# Mutations in an antibody Fv modelled against a Kingella negevensis nucleotidyltransferase

The starting design is an antibody Fv that sits against helix and loop residues of the polymerase beta nucleotidyltransferase domain-containing protein from Kingella negevensis. All structures and mutational effects here come from comparing computed models, not from measurement.

Target: MIDLTETHYHIVQAILSRYLPPHYRAWAFGSRVKGTTRQYSDLNLAIISKTPLDLTTLTLLENAFSDSDLPFIVDIVDWASCDRVFQQIIQQNYQEIPF

Starting design: VH: EVKLVESGGDLVKPGGSLKLSCAASGFTFDDYYMSWVRQTPDKRLEWVATISDDGDDTYYPDSVKGRFTISRDNAKNTLYLQIDSLKSEDTAIYFCARIEGRYPFAYWGQGTSVTVSS VL: DIVMTQSPATLSVTPGDRVSLSCRASQTVTVKVHWYQQKSHESPRLLIKFADELESGIPSRFSGSGSGSDFTLSINSVEPEDVGVYYCQNAASEPVTFGGGTKLEIK

The two are predicted to dock like this:
């Protein structure tokens, strides 16, 4: 279970749908998945793909989240750019956000 | 200016094969998923293939799966559609299209015509 | 497969009329619907994304609405250049499917 209001969850889904190509996946991880959320904790999202996101797509995503009505920062992690140790950390506790 | 130019359409017999090409310019081709969409003589639109930006993942509707192969050459900025075991229902104008996000087809080529006739 | 049903098949109007074109999905697609215009001898042109987002460069007389399974494309004052066929598109799941189109004509 992801610690997000229904309204915030739908904002996240809408942004992801507009900018990510088909068949990309998004995994939430960190405090909002572990149940350790503080009031303004970041939302950490790993964007799951075989190859790194192009810079244009990443910039558009970051700008869209920054411009949104979300009251917290959304940190985008490009899965394909992470080292394996960090990938393994994410894999230990995540929740997928379908969009 | 984004530009997509299809070619390779022809008159072919049932059971034949054809390879369509789409030359892309005006954008960073290898950043984008690409699709083929066809328009049949009755003016209906039908999605027929999608390929990922690196070319490793391909997607098809059941109606063409196994007969159509989408591919790309990112060094040449070119998208391809190999059409095998052609049937009369494959008669259509074939458009190359660029996808942004969840399947809005924002840019289309002019189309190339394929006619399958005995 | 999601079937997109458009009505009417043909709509004959006078310039200046307000028109609405209907698109119904066979199951919910939330707002994952796109709209296209195709003029004679041209490729389709994206008008509306995600049910209600106007594509850059499209005149503001076009608008979209709807959620779930019922969607509407509206033209608030039809111009002669709007003659063509209008398609809605499912983007919620593969296969990506299109409606059969609504032909807009001038009387």
């Amino acid at each position: 279970m992801i610690d997000l209001t229904e309204t915030h969850y739908h904002i996240v889904q809408a942004i992801l749908s507009r900018y990510l190509p088909p068949h990309y996946r998004a995994w939430a991880f960190g405090s909002r998945v572990k149940g350790t959320t503080r009031q303004y904790s970041d939302l950490n999202l790993a964007i799951i793909s075989k190859t790194p996101l192009d810079l244009t797509t990443l910039t558009l995503l970051e700008n869209a989240f920054s411009d949104s009505d979300l009251p917290f920062i959304v940190d985008i992690v490009d899965w394909a750019s992470c080292d394996r140790v960090f990938q393994q950390i994410i894999q230990q506790n995540y929740q997928e956000i379908p969009f | 200016e984004v530009k997509l130019v299809e070619s390779g359409g022809d008159l072919v017999k049932p059971g034949g094969s054809l390879k369509l090409s789409c030359a892309a310019s005006g954008f960073t081709f290898d950043d984008y998923y690409m699709s083929w969409v066809r328009q049949t003589p009755d003016k209906r639109l039908e999605w027929v293939a999608t390929i990922s930006d690196d070319g490793d993942d391909t997607y098809y509707p059941d109606s063409v799966k196994g007969r159509f192969t989408i591919s790309r050459d990112n060094a040449k900025n070119t998208l391809y559609l190999q059409i095998d075991s052609l049937k009369s229902e494959d008669t259509a104008i074939y458009f190359c299209a660029r996808i942004e996000g969840r399947y809005p087809f924002a840019y289309w080529g002019q189309g190339t015509s394929v006619t399958v006739s005995s | 497969d999601i079937v997109m049903t458009q009505s009417p098949a043909t709509l004959s109007v006078t310039p200046g009329d307000r028109v609405s074109l209907s698109c119904r999905a066979s199951q919910t697609v939330t707002v994952k619907v796109h709209w296209y215009q195709q003029k004679s001898h041209e490729s389709p042109r994206l008008l509306i994304k995600f049910a209600d987002e106007l594509e850059s460069g499209i005149p503001s007389r076009f608008s979209g609405s709807g959620s779930g399974s019922d969607f509407t494309l509206s033209i608030n004052s039809v111009e002669p250049e709007d003659v063509g066929v209008y398609y809605c598109q499912n983007a919620a799941s593969e296969p990506v499917t299109f409606g059969g189109g609504t032909k807009l004509e001038i009387k």

Binder residues carry the prefix H: (heavy) or L: (light) and are numbered sequentially along each chain; target residues have no prefix. H:Y33, H:I99 and H:Y103 gather around P22, while H:Y59 and L:E94 meet H23. L:F50 lies against helical S17 and R18, and salt bridges join L:E53 to R18 and H:D57 to K50. Each mutant is built from and compared with the template, the best design so far.

## 1. H:D57Y/H:Y59Q/L:F50L

In the template, H:D57 pairs with K50, H:Y59 packs on H23, and L:F50 covers S17 and R18. The mutant is predicted to bind far worse and has no reliable pose. A salt bridge and aromatic contacts are removed together, so no single mutation can be blamed.

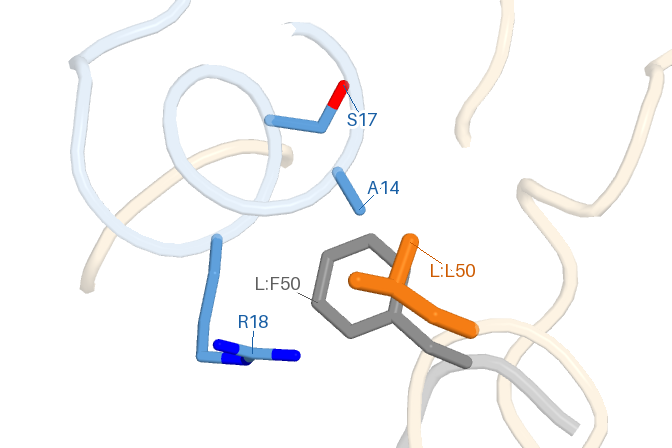
L:F50L beside A14, S17 and R18, with the old side chain gray, the new one orange and the target blue. These views use one predicted model apiece and draw its polar contacts as dashes; the text counts only contacts that most of the models share.

## 2. H:Y59F

H:Y59, in CDR-H2, rests against H23. Without its hydroxyl, predicted binding is about the same, and the template stays. Phenylalanine still packs on H23, suggesting that the ring supplies the contact.

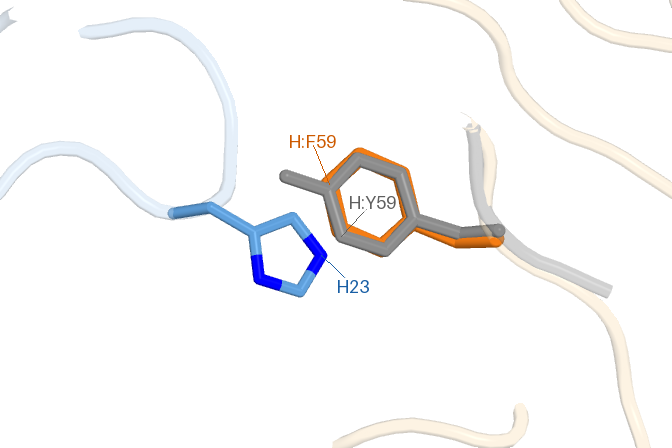
H:Y59F beside H23.

## 3. L:E53W

L:E53, in CDR-L2, forms a salt bridge with R18. The tryptophan mutant is a poorer predicted binder, with no dependable placement. A bulky, neutral ring probably cannot replace the charge pairing.

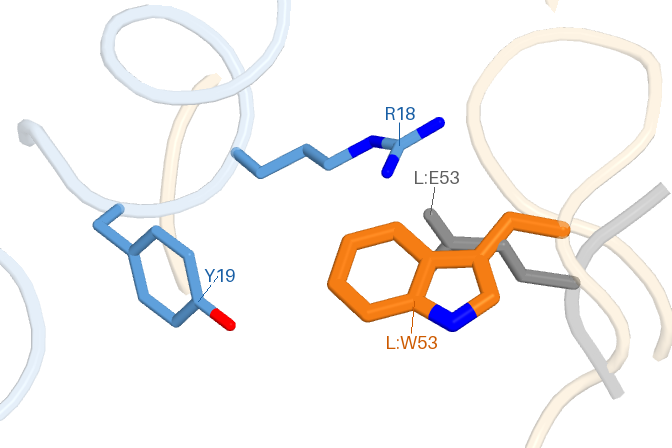
L:E53W with R18 and Y19.

## 4. L:F50R

L:F50 lays its ring against S17 and R18. With arginine, the modelled interface deteriorates sharply and the pose becomes uncertain. Lost ring packing is a plausible cause, perhaps compounded by positive charge next to R18.

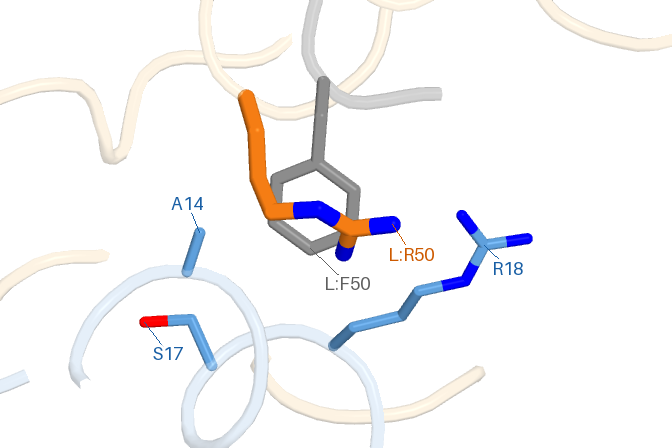
L:F50R with A14, S17 and R18.

## 5. H:D53H

H:D53, in CDR-H2, only grazes Y24. The mutant is predicted to bind better and becomes the template. Histidine lightly touches Y24, T51 and P52, while H:D31 gains packing on T56 and L:E94 on H23. Its own contacts are faint, so the benefit may come from a better seating of the whole Fv.

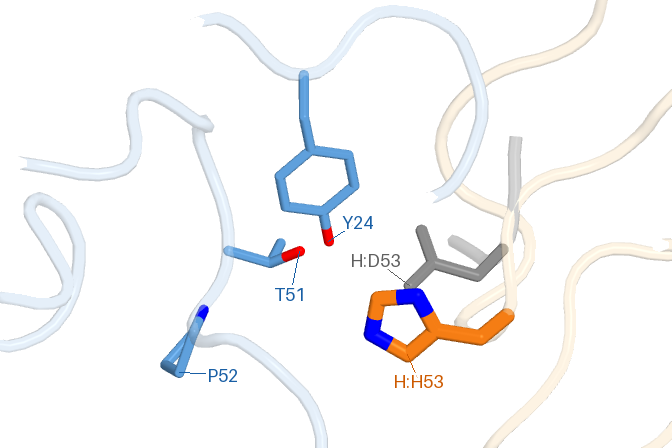
H:D53H with Y24, T51 and P52.

## 6. H:Y33W

H:Y33, in CDR-H1, packs on P21, P22 and Y24. The modelled interface improves, and the mutation is carried forward. Tryptophan keeps those contacts and adds H23. Its broader ring probably covers more of this loop, whose prolines make good partners for aromatic faces.

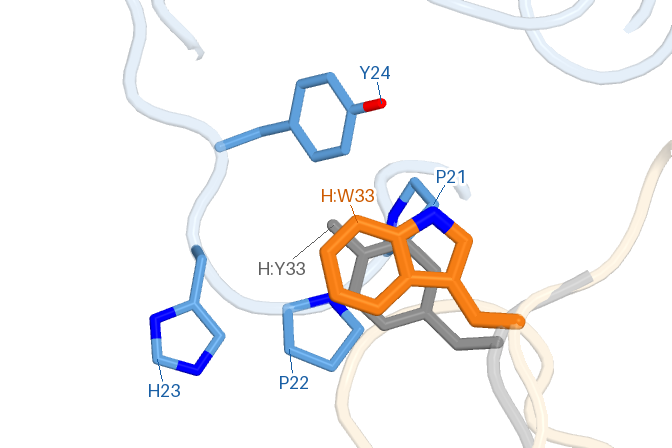
H:Y33W with P21, P22, H23 and Y24.

## 7. H:S52Q/H:D57R/H:Y59F

In the current template, H:S52 brushes T51, H:D57 hydrogen-bonds to T51, and H:Y59 packs on H23. The mutant is a better predicted binder, and all three mutations are kept.

H:Q52 now hydrogen-bonds to T51. H:R57 packs on H23 and hydrogen-bonds to its backbone and to S49, while H:F59 retains the ring contact. H:D54 gains a hydrogen bond to T51 and H:D56 packs on it, although H:R102 loses its bond to the F99 backbone. The richer polar network may explain the gain, but this mutant cannot apportion the credit.

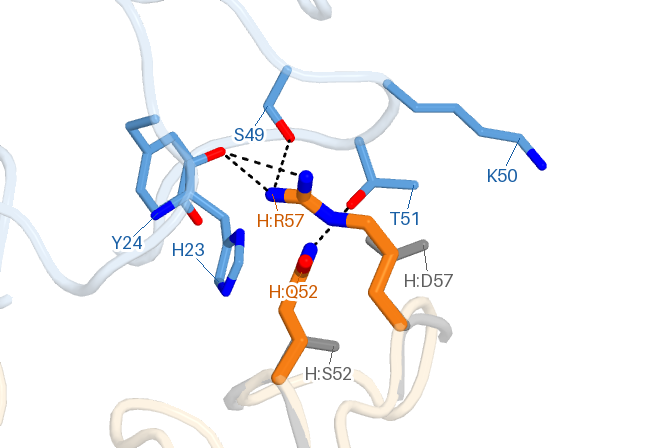
H:D57R and H:S52Q with H23, Y24, S49, K50 and T51.

## 8. H:F59M

H:F59 packs against H23. With methionine, predicted binding is far worse and no trustworthy pose emerges. A flexible hydrophobic chain appears to be a poor substitute for a flat ring against histidine.

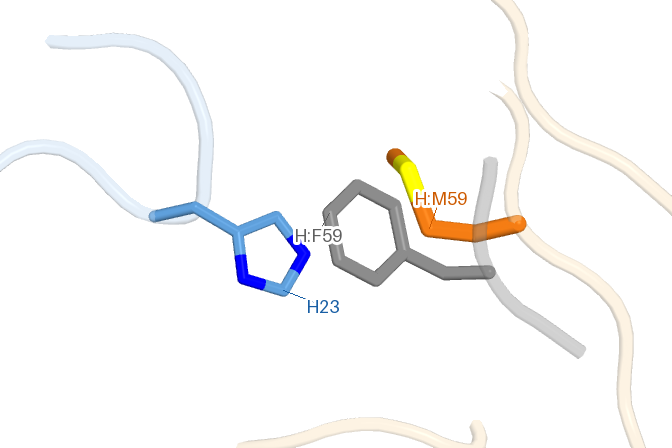
H:F59M beside H23.

## 9. H:D54E/H:F59R/L:E53V

H:D54 hydrogen-bonds to T51, H:F59 contacts H23, and L:E53 pairs with R18. The modelled interface deteriorates greatly, leaving the placement unresolved. Other substitutions at H:F59 and L:E53 are already costly alone, so little can be concluded about H:D54E.

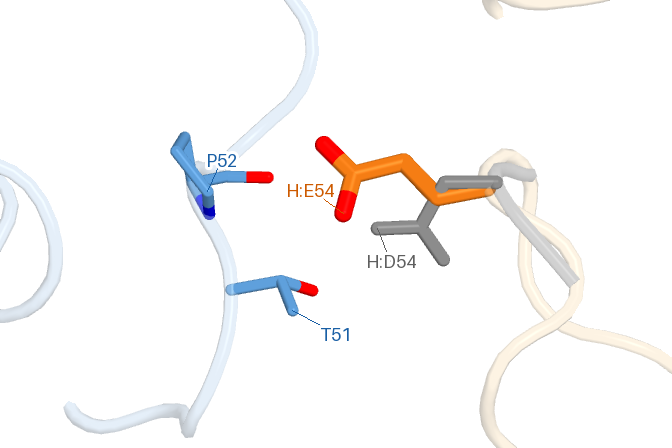
H:D54E, laid onto the template's pose, with T51 and P52.

## 10. H:D56I

H:D56, in CDR-H2, packs on T51. The mutant is predicted to bind worse. Isoleucine also packs on T51, so the contacts do not explain the decline; this position near K50 may prefer an acidic side chain.

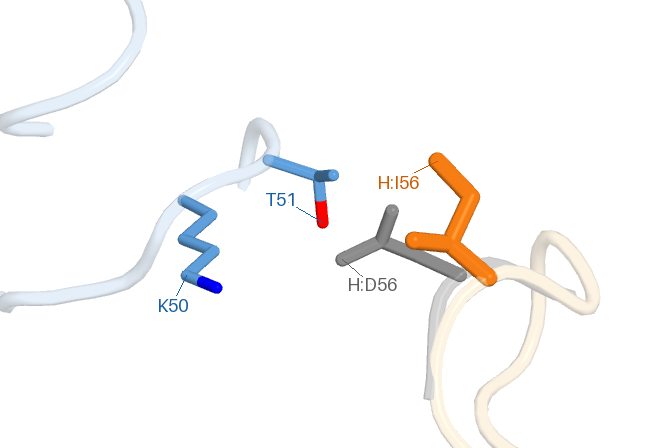
H:D56I with K50 and T51.

## 11. H:D30R

H:D30, in CDR-H1, has no persistent target contact. Reversing its charge leaves predicted binding essentially unchanged, and the mutation is not kept. Arginine likewise finds no steady partner, though H:D31 gains a hydrogen bond to the T56 backbone. The position seems peripheral.

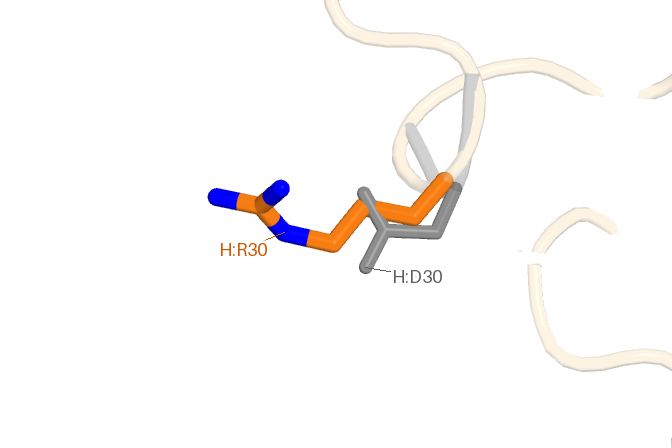
H:D30R, with no target residue near enough to draw.

## 12. H:D56E

H:D56 sits against T51. With the longer acid, the modelled interface holds about level, and the template is retained. Glutamate preserves both the packing and the charge, consistent with a preference for an acid here.

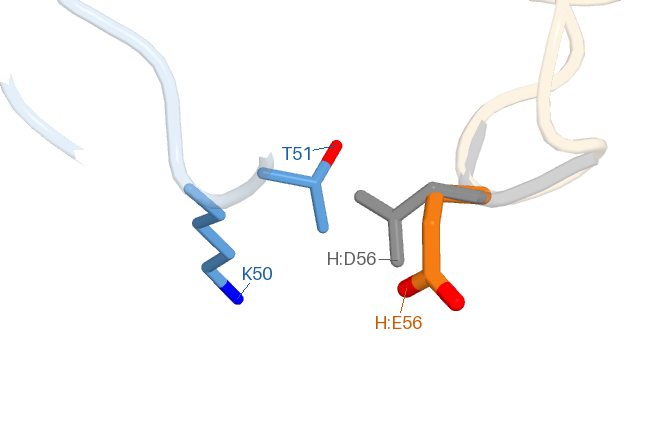
H:D56E with K50 and T51.

## 13. H:D56Y

The same aspartate against T51 is replaced by a large aromatic residue. This mutant is a far poorer predicted binder, even though tyrosine packs on both K50 and T51. Added contact seemingly fails to compensate for the lost charge, and the bulk may disturb the surrounding network.

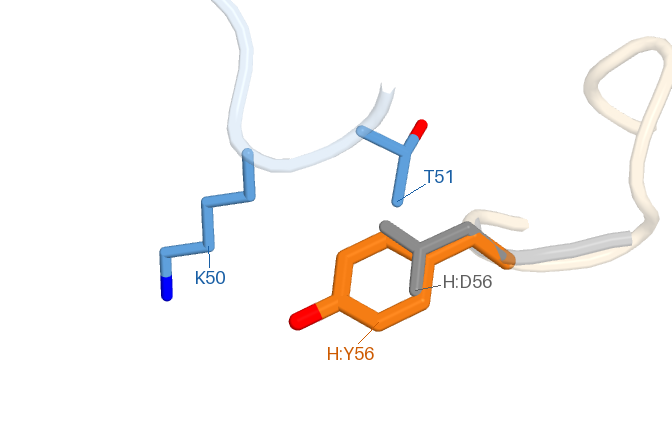
H:D56Y with K50 and T51.

## 14. H:Q52F/H:R57S/H:Y103Q

H:Q52 hydrogen-bonds to T51, H:R57 links H23 and S49, and H:Y103 packs on P22. The mutant is predicted to bind much worse and cannot be placed with confidence. Losing both the polar links and the ring against proline is the likely cause, though their shares are unknown.

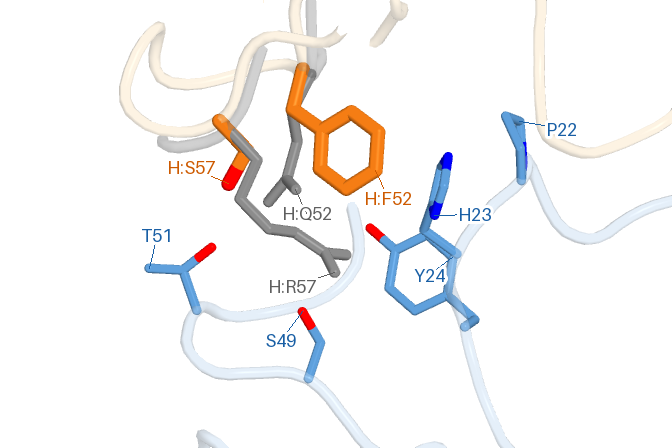
H:Q52F and H:R57S, laid onto the template's pose, with P22, H23, Y24, S49 and T51.

## 15. H:G101A

H:G101, in CDR-H3, skims the stretch from R18 to P22. With alanine, the modelled interface deteriorates severely and the pose is unreliable. There may be no room for even a methyl group, or the loop may need a backbone shape that only glycine readily adopts.

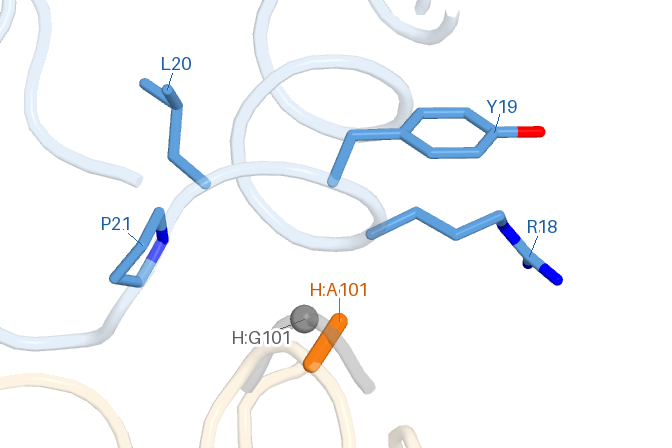
H:G101A with R18, Y19, L20 and P21.

## 16. H:D31M

H:D31 packs on D54 and T56 and hydrogen-bonds to T56, while lying close to the like charge of D54. The mutant is a much poorer predicted binder. Methionine keeps only the D54 packing, and H:H53 loses a hydrogen bond it makes to the P52 backbone in the template. These losses apparently outweigh any relief of repulsion.

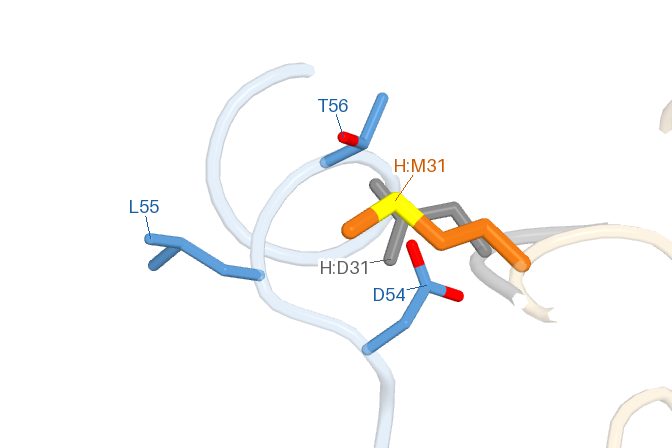
H:D31M with D54, L55 and T56.

## 17. H:G101S/H:Y103S/L:E53Q

H:G101 lies lightly along R18 to P22, H:Y103 contacts P22, and L:E53 pairs with R18. Predicted binding is far worse, with no convincing pose. The result fits the earlier sensitivity of H:G101 and L:E53, but does not isolate H:Y103S.

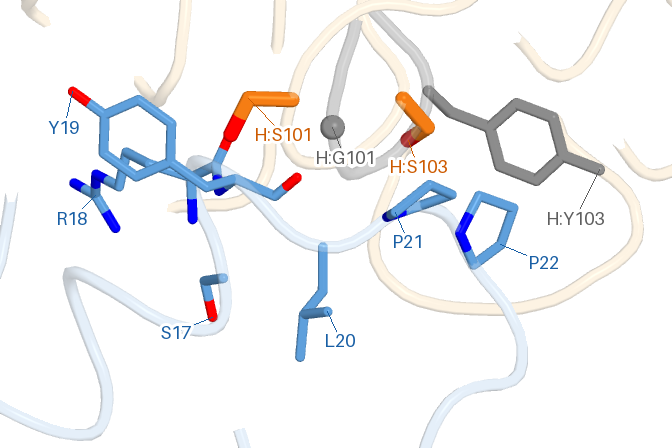
H:G101S and H:Y103S, laid onto the template's pose, with S17, R18, Y19, L20, P21 and P22.

## 18. H:F59Y

H:F59 packs on H23, and this mutation restores the original tyrosine. The mutant is predicted to bind far worse. The ring still meets H23, but H:R57 now lies near the like charge of K50. The H:H53 bond to P52 disappears, as do the contacts of H:D54 and H:D56 with T51. The hydroxyl, immaterial in mutant 2, seems incompatible with the remodelled CDR-H2, so a substitution's effect can depend on its neighbours.

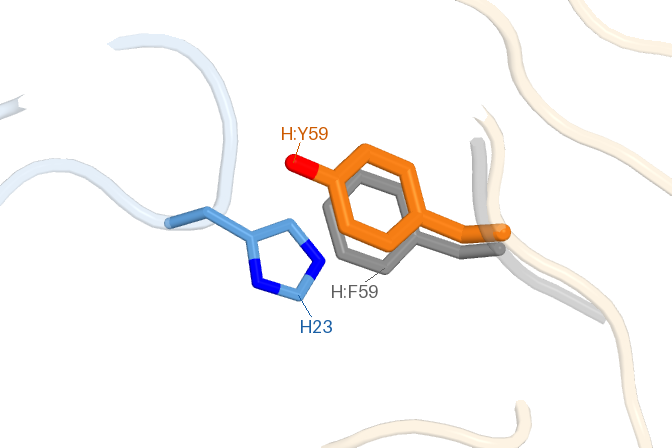
H:F59Y beside H23.

## The final design and what the target favors

The best design is mutant 7, which carries H:Y33W/H:S52Q/H:D53H/H:D57R/H:Y59F. It is predicted to bind far better than the starting design, with a confidently modelled interface.

Final design: VH: EVKLVESGGDLVKPGGSLKLSCAASGFTFDDYWMSWVRQTPDKRLEWVATIQHDGDRTFYPDSVKGRFTISRDNAKNTLYLQIDSLKSEDTAIYFCARIEGRYPFAYWGQGTSVTVSS VL: DIVMTQSPATLSVTPGDRVSLSCRASQTVTVKVHWYQQKSHESPRLLIKFADELESGIPSRFSGSGSGSDFTLSINSVEPEDVGVYYCQNAASEPVTFGGGTKLEIK

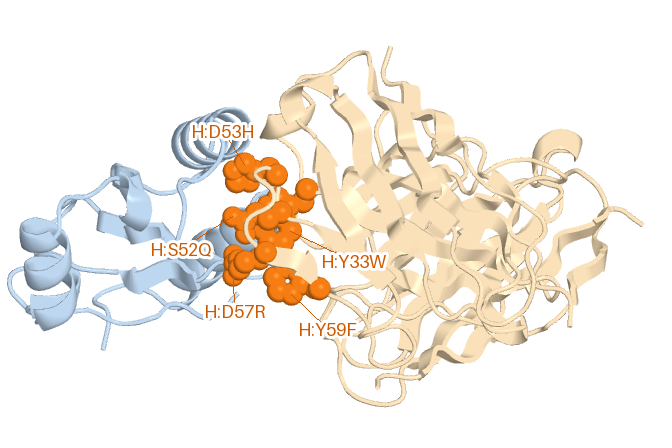
The final complex, with the target pale blue, the binder pale orange and side chains that differ from the start as orange spheres.

The predictions favor aromatic rings around the P21 to Y24 loop: tryptophan at H:33 and, in the final context, phenylalanine at H:59. H:Y103 also packs here, though it is never changed alone. At the helix, they favor the ring of L:F50 and the acid of L:E53 against R18, with glycine at H:101 alongside.

The stretch from S49 to T56 appears to suit polar partners: histidine at H:53, an acid at H:56, and aspartate at H:31 despite the nearby D54. H:Q52, H:D54 and H:R57 supply hydrogen bonds here, but their value is seen only in combination.

The models argue against adding a side chain at H:101, losing the ring or restoring the hydroxyl at H:59, placing arginine at L:50, and trading the acids at H:31, H:56 or L:53 for hydrophobic residues.